Editing an antibody against the PpiC domain of SurA

The target is the PpiC domain of the chaperone SurA from Shewanella sp.

Target sequence: DVEYQIGHILIDVPNNPNSEQLEASSKRANAVLERLKSGEDFRRTAIASSSGPKALEGGIWDYMNINEMPTLFAEVINGAKKGDIIGPIKSGAGFHIIKIMD

Starting antibody Fv, numbered sequentially along each chain: VH: QVQLVQSGAEVKKPGSSVKVSCKASGYTFTDSAINWVRQAPGQGLEWMGRILINKGSTDYNGKFKGRVTITADKSTSTAYMELSSLRSEDTAVYYCARLSAVNPEDHYWGQGTLVTVSS VL: DIVMTQTPLSLPVTPGEPASISCRSSKSLLGSGGIILLYWYLQKPGQSPQLLIYQVSDRFSGVPDRFSGSGSGTDFTLKISRVEAEDVGVYYCAQLQRLPLTFGGGTKVEIK

Here is the predicted structure of the unmutated complex.
Amino acid sequence: DVEYQIGHILIDVPNNPNSEQLEASSKRANAVLERLKSGEDFRRTAIASSSGPKALEGGIWDYMNINEMPTLFAEVINGAKKGDIIGPIKSGAGFHIIKIMD
Amino acid sequence: QVQLVQSGAEVKKPGSSVKVSCKASGYTFTDSAINWVRQAPGQGLEWMGRILINKGSTDYNGKFKGRVTITADKSTSTAYMELSSLRSEDTAVYYCARLSAVNPEDHYWGQGTLVTVSS
Amino acid sequence: DIVMTQTPLSLPVTPGEPASISCRSSKSLLGSGGIILLYWYLQKPGQSPQLLIYQVSDRFSGVPDRFSGSGSGTDFTLKISRVEAEDVGVYYCAQLQRLPLTFGGGTKVEIK
Repeated sequence: DVEYQIGHILIDVPNNPNSEQLEASSKRANAVLERLKSGEDFRRTAIASSSGPKALEGGIWDYMNINEMPTLFAEVINGAKKGDIIGPIKSGAGFHIIKIMD
Repeated sequence: QVQLVQSGAEVKKPGSSVKVSCKASGYTFTDSAINWVRQAPGQGLEWMGRILINKGSTDYNGKFKGRVTITADKSTSTAYMELSSLRSEDTAVYYCARLSAVNPEDHYWGQGTLVTVSS
Repeated sequence: DIVMTQTPLSLPVTPGEPASISCRSSKSLLGSGGIILLYWYLQKPGQSPQLLIYQVSDRFSGVPDRFSGSGSGTDFTLKISRVEAEDVGVYYCAQLQRLPLTFGGGTKVEIK
């Protein structure tokens, strides 16, 4: 019955990246993560840096019950508390940063 | 070194229950989910349910219609799966598994527990 | 529930030759944020499943580069560029995107 809201930022990688391109994207993702952990506003950071869905809206998704969430997000919420910032999580699309908004 | 060590094989009669344990070591148990997957002889893999250890949230495959109960004991880092009202078609190897999406390299399966249901 | 359909069910292969396994999901696995939790496992006789490929195309630690995965949406493929004797077993695709987690029916790869 408890609902959660997450924020999501994607730092993309080029298609078929070489090791240098992966390293560059990883560095960008870690830099964004460091700025967020130092207190930079999540919504503004997403607008400035994210290639993900809802980036122009600050990366904020709708409230969801933990049992209704994609398994990735349920796992994140299980290990975290409000305000925690998790990442980078690597995928084929790039590096993902997730914040527990509420 | 991460390990998921399961309890030993069991032989059960139809109508009874079985409880399989899964003891975790080598990582922070409460930050994980434990999934239960079974495999009947000669058959594929079937997800039974999972528990998100820190939050205590459980989810079950509706195929089992309330016959499955998954629990965990944080003090012993052990998860349990109990299957009730056993039938012969419940004869299978039962696996526990950590299948992290956040940290994909945290991917571990227990050794499996054979449960044989026969009259 | 998302149904995962694998073809072929049996795949006899001559050593050194390529192999290809298809996996189709009944619903798109394209998740929010672009993460697709499509996995490939190998189960050798008498063993627990072992992870080969996660997130469609990423090889798990220690998996040889002769294994590659591809696909999107509902259609996914595992390829083995040169099959070796140690590659025999049953291959399963799985979606970990949404509960219930579901597996394909398996593809038995064997040396002919």

All structures and effects on binding here are computed, not measured, and may be mistaken.

Round 1 takes the starting design as the parent, meaning the best design so far. What does light-chain L96->K, in CDR-L3, do?

Result: Predicted binding is much weaker. In the parent, the leucine's backbone hydrogen-bonds to target T71, but with lysine the antibody cannot be placed reliably. Lysine offers the same backbone, so the trouble may be a charge where a hydrophobic side chain supports the loop.

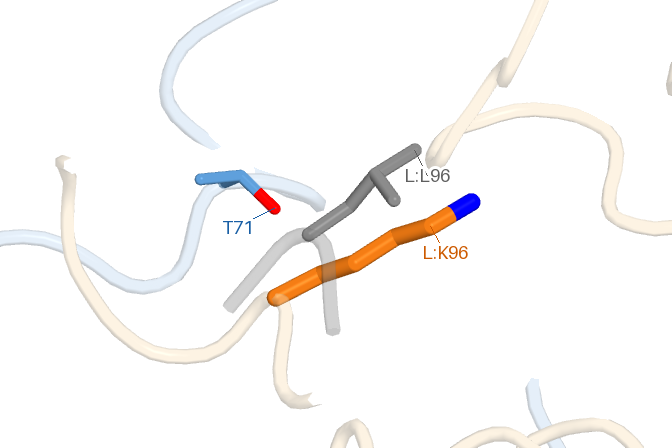
Light-chain L96->K beside target T71, with the old side chain gray, the new one orange and the target's residues blue. Throughout, dashed lines are the polar contacts of just the one model drawn; the text follows the consensus of the predictions, so the two can differ.

In round 2, how does heavy-chain N103->M, in CDR-H3, fare?

Result: Predicted binding is again much weaker, and the parent stays. The asparagine only grazes target E75, yet methionine leaves no dependable model of the complex. So faint a contact does not explain the loss.

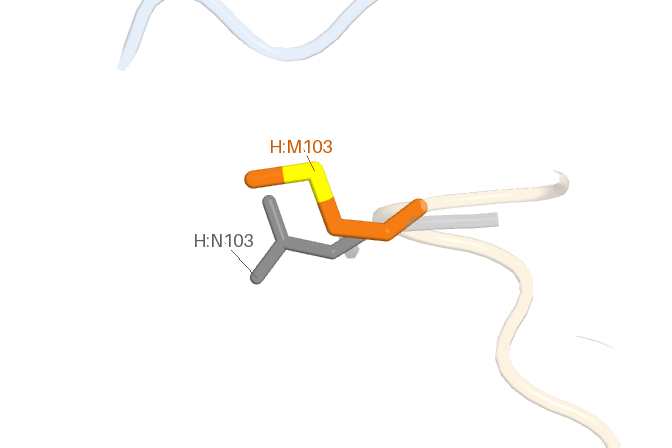
Heavy-chain N103->M, with no target residue near enough to draw.

Round 3 combines heavy-chain T30->S in CDR-H1, heavy-chain S100->N and V102->S in CDR-H3, and light-chain G34->V in CDR-L1. What do they add up to?

Result: Predicted binding is about the same, and none is kept. Heavy-chain N100 retains the hydrogen bond to target E75 and also packs against it. Heavy-chain S102 gives up valine's contacts with target E75, trades packing on target L72 for a backbone hydrogen bond, and stays against target I89. Light-chain V34 reaches target L10 and P53, where glycine only brushed target A93.

The backbones of heavy-chain S30, D31 and I53 now bond to target N78, while a backbone bond to target E75 passes from heavy-chain A101 to A33. Gains and losses may simply cancel.

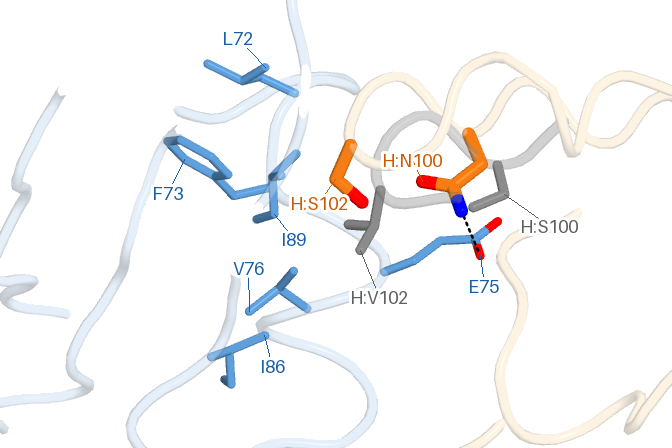
Heavy-chain V102->S and S100->N among target L72, F73, E75, V76 and I89.

What happens in round 4, with heavy-chain D59->Q in CDR-H2?

Result: The edit gives weaker predicted binding and is dropped. Aspartate hydrogen-bonds to target N67 and rests against it, whereas the glutamine variant has no trustworthy bound structure. The longer, neutral side chain may fit that partner less well.

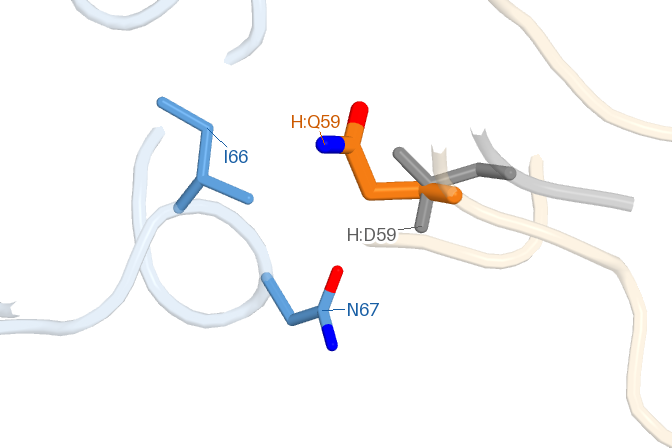
Heavy-chain D59->Q near target I66 and N67.

Round 5 removes a methyl group in CDR-H2 with heavy-chain I53->V. What follows?

Result: Predicted binding is weaker, so isoleucine stays. It makes only glancing contact with target N78, and with valine the placement of the antibody becomes uncertain. The contacts leave the cause open.

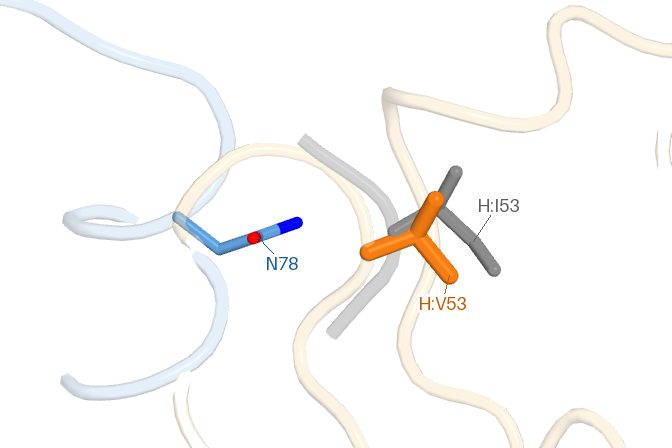
Heavy-chain I53->V beside target N78.

In round 6, what comes of light-chain I35->F, in CDR-L1?

Result: Predicted binding is much stronger, and this design becomes the parent. Isoleucine lies against target L72 and H96. Phenylalanine keeps both and extends to target F73, I89 and S91, which suggests that its broad, nonpolar ring fills this largely hydrophobic patch more fully. Hydrogen bonds also appear from the light-chain G33 backbone to target H96, from light-chain Q55 to the target K90 backbone, and from the light-chain Q97 backbone to target T71.

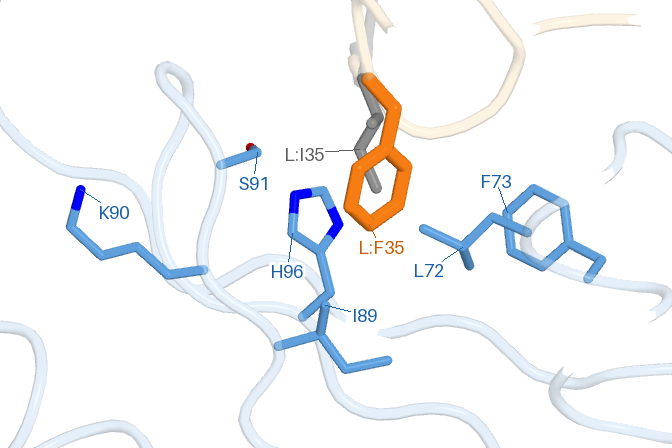
Light-chain I35->F among target L72, F73, I89, S91 and H96.

Round 7 enlarges that ring with light-chain F35->W. Which way does the prediction go?

Result: Predicted binding is weaker, and phenylalanine remains. Tryptophan holds on to target L72 and H96 but exchanges target F73, I89 and S91 for H8, W61 and M69, and the antibody shifts. CDR-H1 gains backbone bonds to target E75 and N78, while heavy-chain L52, K55 and S57 lose target I66, I77 and N67, respectively. The double ring seems too large to fit without moving the rest of the interface.

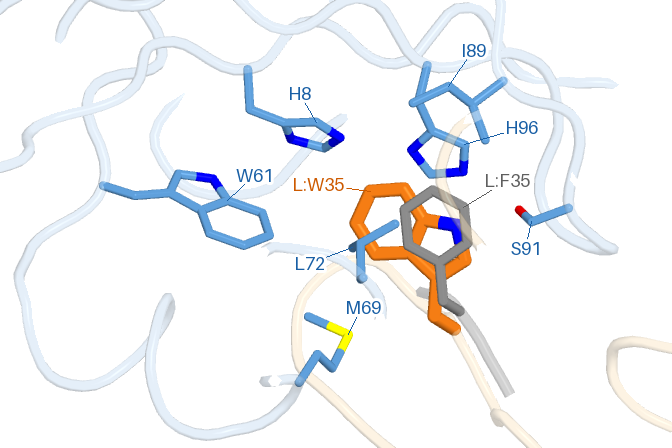
Light-chain F35->W with target H8, W61, M69, L72 and H96.

What is the effect of light-chain D58->N, in CDR-L2, in round 8?

Result: Much weaker predicted binding rules the edit out. Aspartate scarcely meets target K90, and asparagine forms a hydrogen bond to it. Elsewhere, however, heavy-chain S57 loses its bond to target N67, and light-chain F35 and L99 come away from target I89 and T71. Removing a negative charge near lysine may also cost more than the new bond returns.

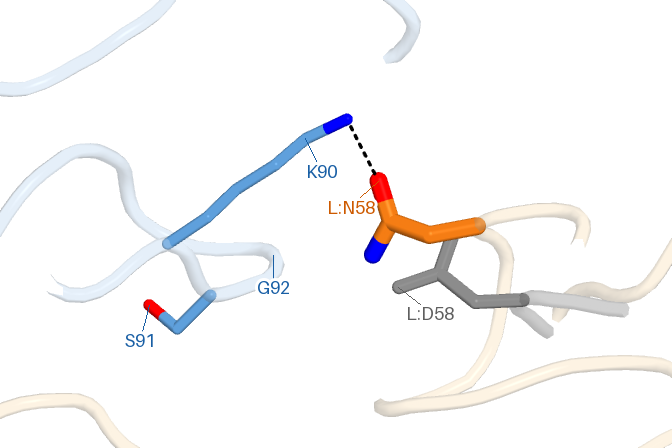
Light-chain D58->N near target K90, S91 and G92.

Round 9 adds a hydroxyl in CDR-L1 with light-chain F35->Y. How does it compare with the parent?

Result: Predicted binding is much weaker, and the parent stands. Tyrosine keeps target L72, F73 and H96 but not I89 or S91. Hydrogen bonds from light-chain G33 and Q55 and heavy-chain V102 disappear, although CDR-H1 gains backbone bonds to target N78. The site probably accommodates a plain ring but not the hydroxyl's added length and polarity.

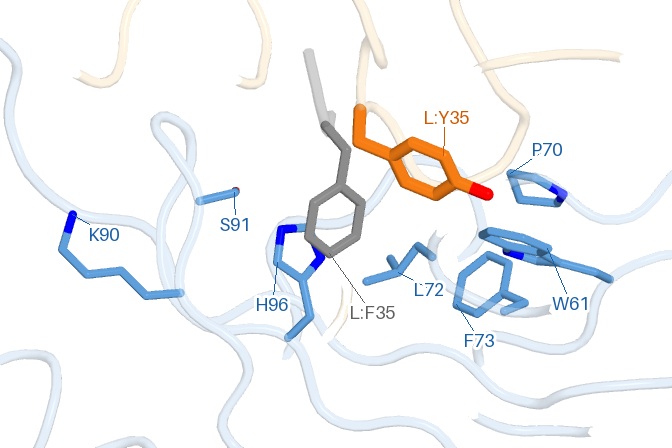
Light-chain F35->Y among target L72, F73, S91 and H96.

Round 10 brings together heavy-chain A33->I in CDR-H1, heavy-chain K55->I in CDR-H2, light-chain S32->P in CDR-L1 and light-chain L99->Y in CDR-L3. What would you expect?

Result: Predicted binding is stronger, and all four edits pass into the new parent. Heavy-chain I33 leans on target E75, where alanine had no lasting contact. Heavy-chain I55 packs against target I66 instead of I77 and N78, keeping its backbone bond to N78. Light-chain P32 touches target P70 as well as W61, and light-chain Y99 sits on target T71 as leucine did.

Around them, heavy-chain R50 replaces D59 in bonding to target N67, heavy-chain T30 bonds to target N78, light-chain R98 meets target P70, and light-chain F35 leaves target F73. Added nonpolar packing may explain the gain, but no single edit can claim it.

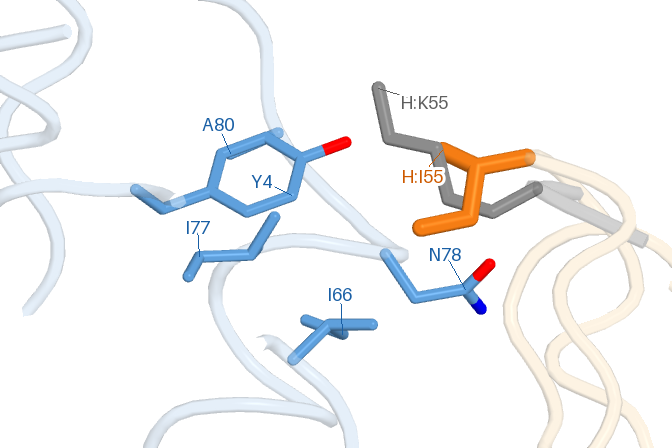
Heavy-chain K55->I near target Y4, I66, I77 and N78.

In round 11, light-chain G33->W swaps the smallest residue for the largest in CDR-L1. What happens?

Result: The variant has stronger predicted binding and takes over as the parent. Glycine supplies only a backbone hydrogen bond to target H96. Tryptophan preserves it and spreads across target H8, W61, M64, P70 and F73, a mostly aromatic and nonpolar surface that plausibly suits a wide ring. Its light-chain neighbors adjust: G34 bonds to target S91, P32 releases target P70, and F35 trades target I89 and S91 for P70 and F73.

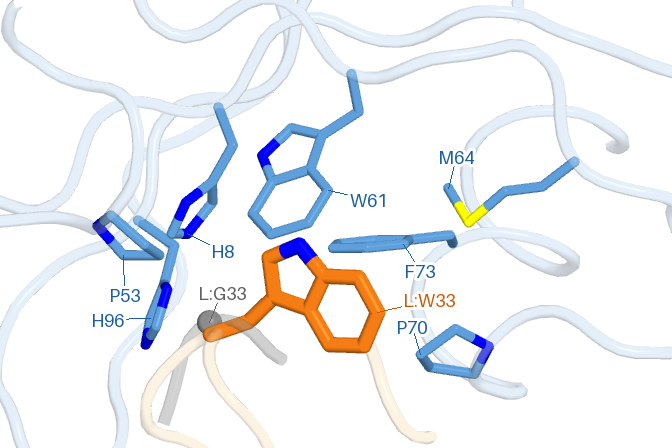
Light-chain G33->W among target H8, W61, M64, P70, F73 and H96.

What does heavy-chain I53->M, in CDR-H2, do in round 12?

Result: Predicted binding is essentially unchanged, so isoleucine is retained. Both residues only skim target N78, and heavy-chain T30 loses its backbone bond to that residue at no evident cost. Since valine fared worse in an earlier parent, side-chain volume may matter more here than exact shape.

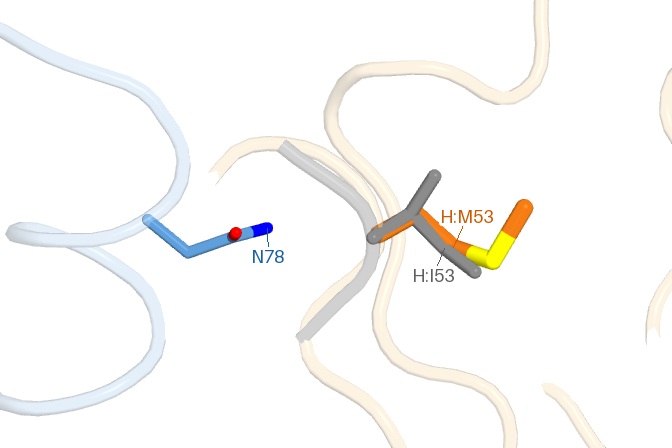
Heavy-chain I53->M beside target N78.

Round 13 makes heavy-chain I55->N in the same loop. How does it fare?

Result: Predicted binding weakens, and the edit is discarded. In this parent isoleucine's only steady contact is its backbone bond to target N78, which asparagine also makes. The contacts therefore do not account for the difference.

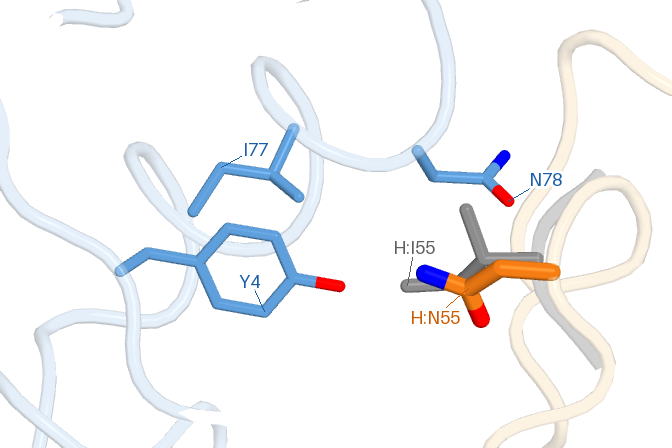
Heavy-chain I55->N near target Y4, I77 and N78.

In round 14, what follows from light-chain W33->L in CDR-L1?

Result: With leucine, predicted binding is weaker, so tryptophan stays. Leucine still meets target H8, W61 and F73 but misses M64 and P70 and lacks the backbone bond to H96. Light-chain G34 loses target S91, and light-chain F35 loses target P70 and F73. Contacts regained by heavy-chain I55 and S57 and light-chain P32 do not make up for this. Being hydrophobic is apparently not enough without the breadth of the ring.

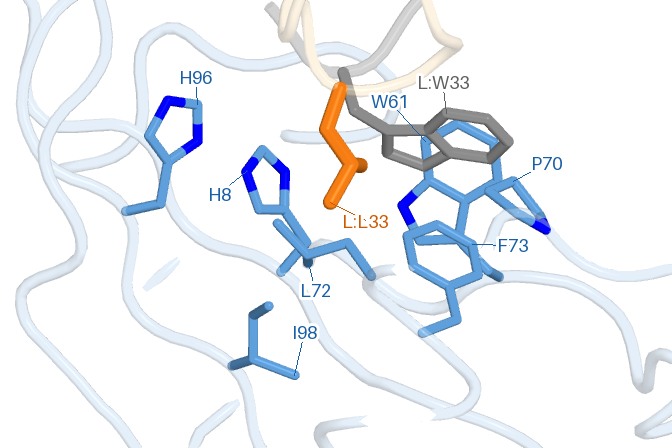
Light-chain W33->L with target H8, W61, P70, F73 and H96.

Round 15 joins heavy-chain L52->S and I55->L in CDR-H2 to light-chain P32->F and W33->T in CDR-L1. What is the net effect?

Result: Predicted binding is much weaker, and the whole set is dropped. Heavy-chain S52 keeps target N78 but loses I66, while heavy-chain L55 adds packing against target I77 and N78. Light-chain F32 adds target P70. Light-chain T33 retains target W61, F73 and the bond to H96 but gives up H8, M64 and P70, and light-chain F35 and Q55 lose contacts too. Removing tryptophan likely contributes, given round 14, though the blame cannot be divided among the edits.

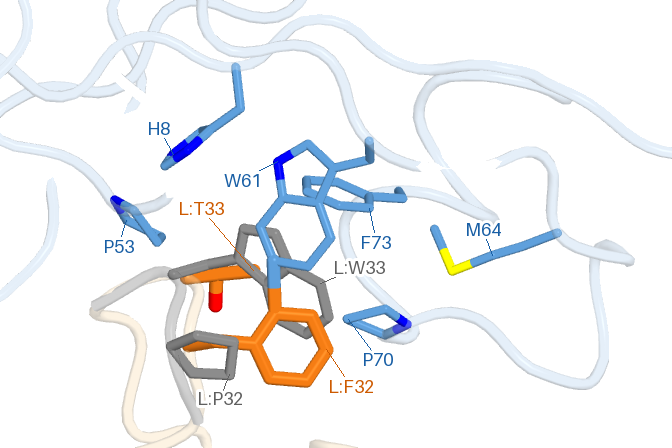
Light-chain W33->T and P32->F among target H8, W61, M64, P70 and F73.

How does heavy-chain I33->F, in CDR-H1, turn out in round 16?

Result: Predicted binding stays about level, and the parent is kept. Either side chain rests on target E75, so the ring finds no new partner. Heavy-chain I55 regains target I66, while heavy-chain T30 loses its bond to target N78.

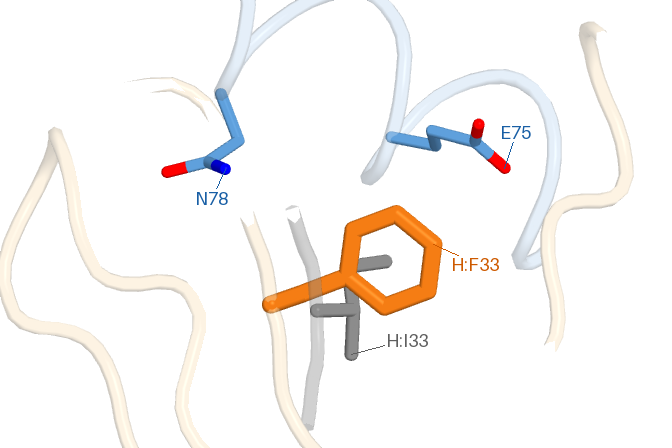
Heavy-chain I33->F near target E75 and N78.

Round 17 lengthens an amide side chain in CDR-H2 with heavy-chain N54->Q. What is your guess?

Result: There is little change in predicted binding, and asparagine remains. Glutamine still packs against target N78 and bonds to it through its own backbone, but the side-chain bond to the target's backbone is gone. That bond appears dispensable here.

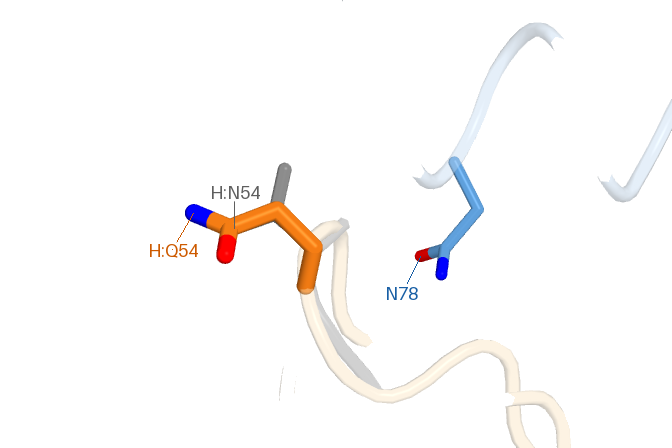
Heavy-chain N54->Q beside target N78.

The best design overall is the one from round 11, with much stronger predicted binding than the start. It carries heavy-chain A33->I and K55->I and light-chain S32->P, G33->W, I35->F and L99->Y.

Final sequence: VH: QVQLVQSGAEVKKPGSSVKVSCKASGYTFTDSIINWVRQAPGQGLEWMGRILINIGSTDYNGKFKGRVTITADKSTSTAYMELSSLRSEDTAVYYCARLSAVNPEDHYWGQGTLVTVSS VL: DIVMTQTPLSLPVTPGEPASISCRSSKSLLGPWGFILLYWYLQKPGQSPQLLIYQVSDRFSGVPDRFSGSGSGTDFTLKISRVEAEDVGVYYCAQLQRYPLTFGGGTKVEIK

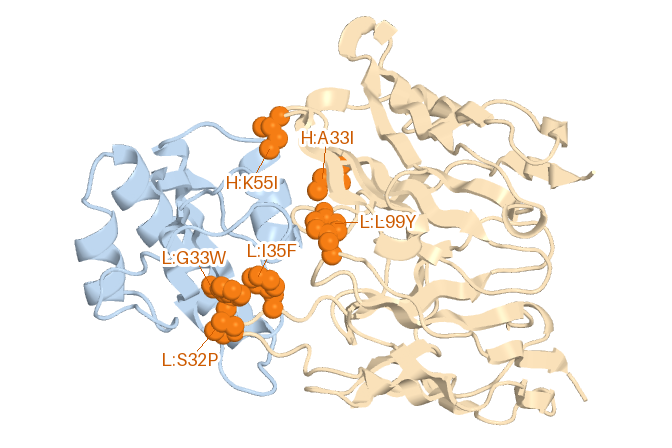
The whole final complex, with the target pale blue, the antibody pale orange and side chains that differ from the start as orange spheres.

So what does this target want from a binder? Most clearly, the predictions favor aromatic side chains in CDR-L1 over the surface around target W61, P70, L72, F73 and H96. Light-chain position 33 does best with tryptophan, ahead of glycine or leucine. Light-chain position 35 does best with phenylalanine, ahead of smaller isoleucine, bulkier tryptophan and more polar tyrosine.

The rest of the modelled interface relies largely on hydrogen bonds, many from the antibody's backbone: CDR-H1 and CDR-H2 hold target N78, CDR-H3 holds target E75, and CDR-L3 holds target T71. Here the predictions favor isoleucine over asparagine at heavy-chain 55. They accept isoleucine or phenylalanine at heavy-chain 33, isoleucine or methionine at 53, and asparagine or glutamine at 54.

They disfavor light-chain L96->K and D58->N, along with heavy-chain I53->V, D59->Q and N103->M. Several of those positions hardly reach the target, so a faint contact is no assurance that a residue is free to change.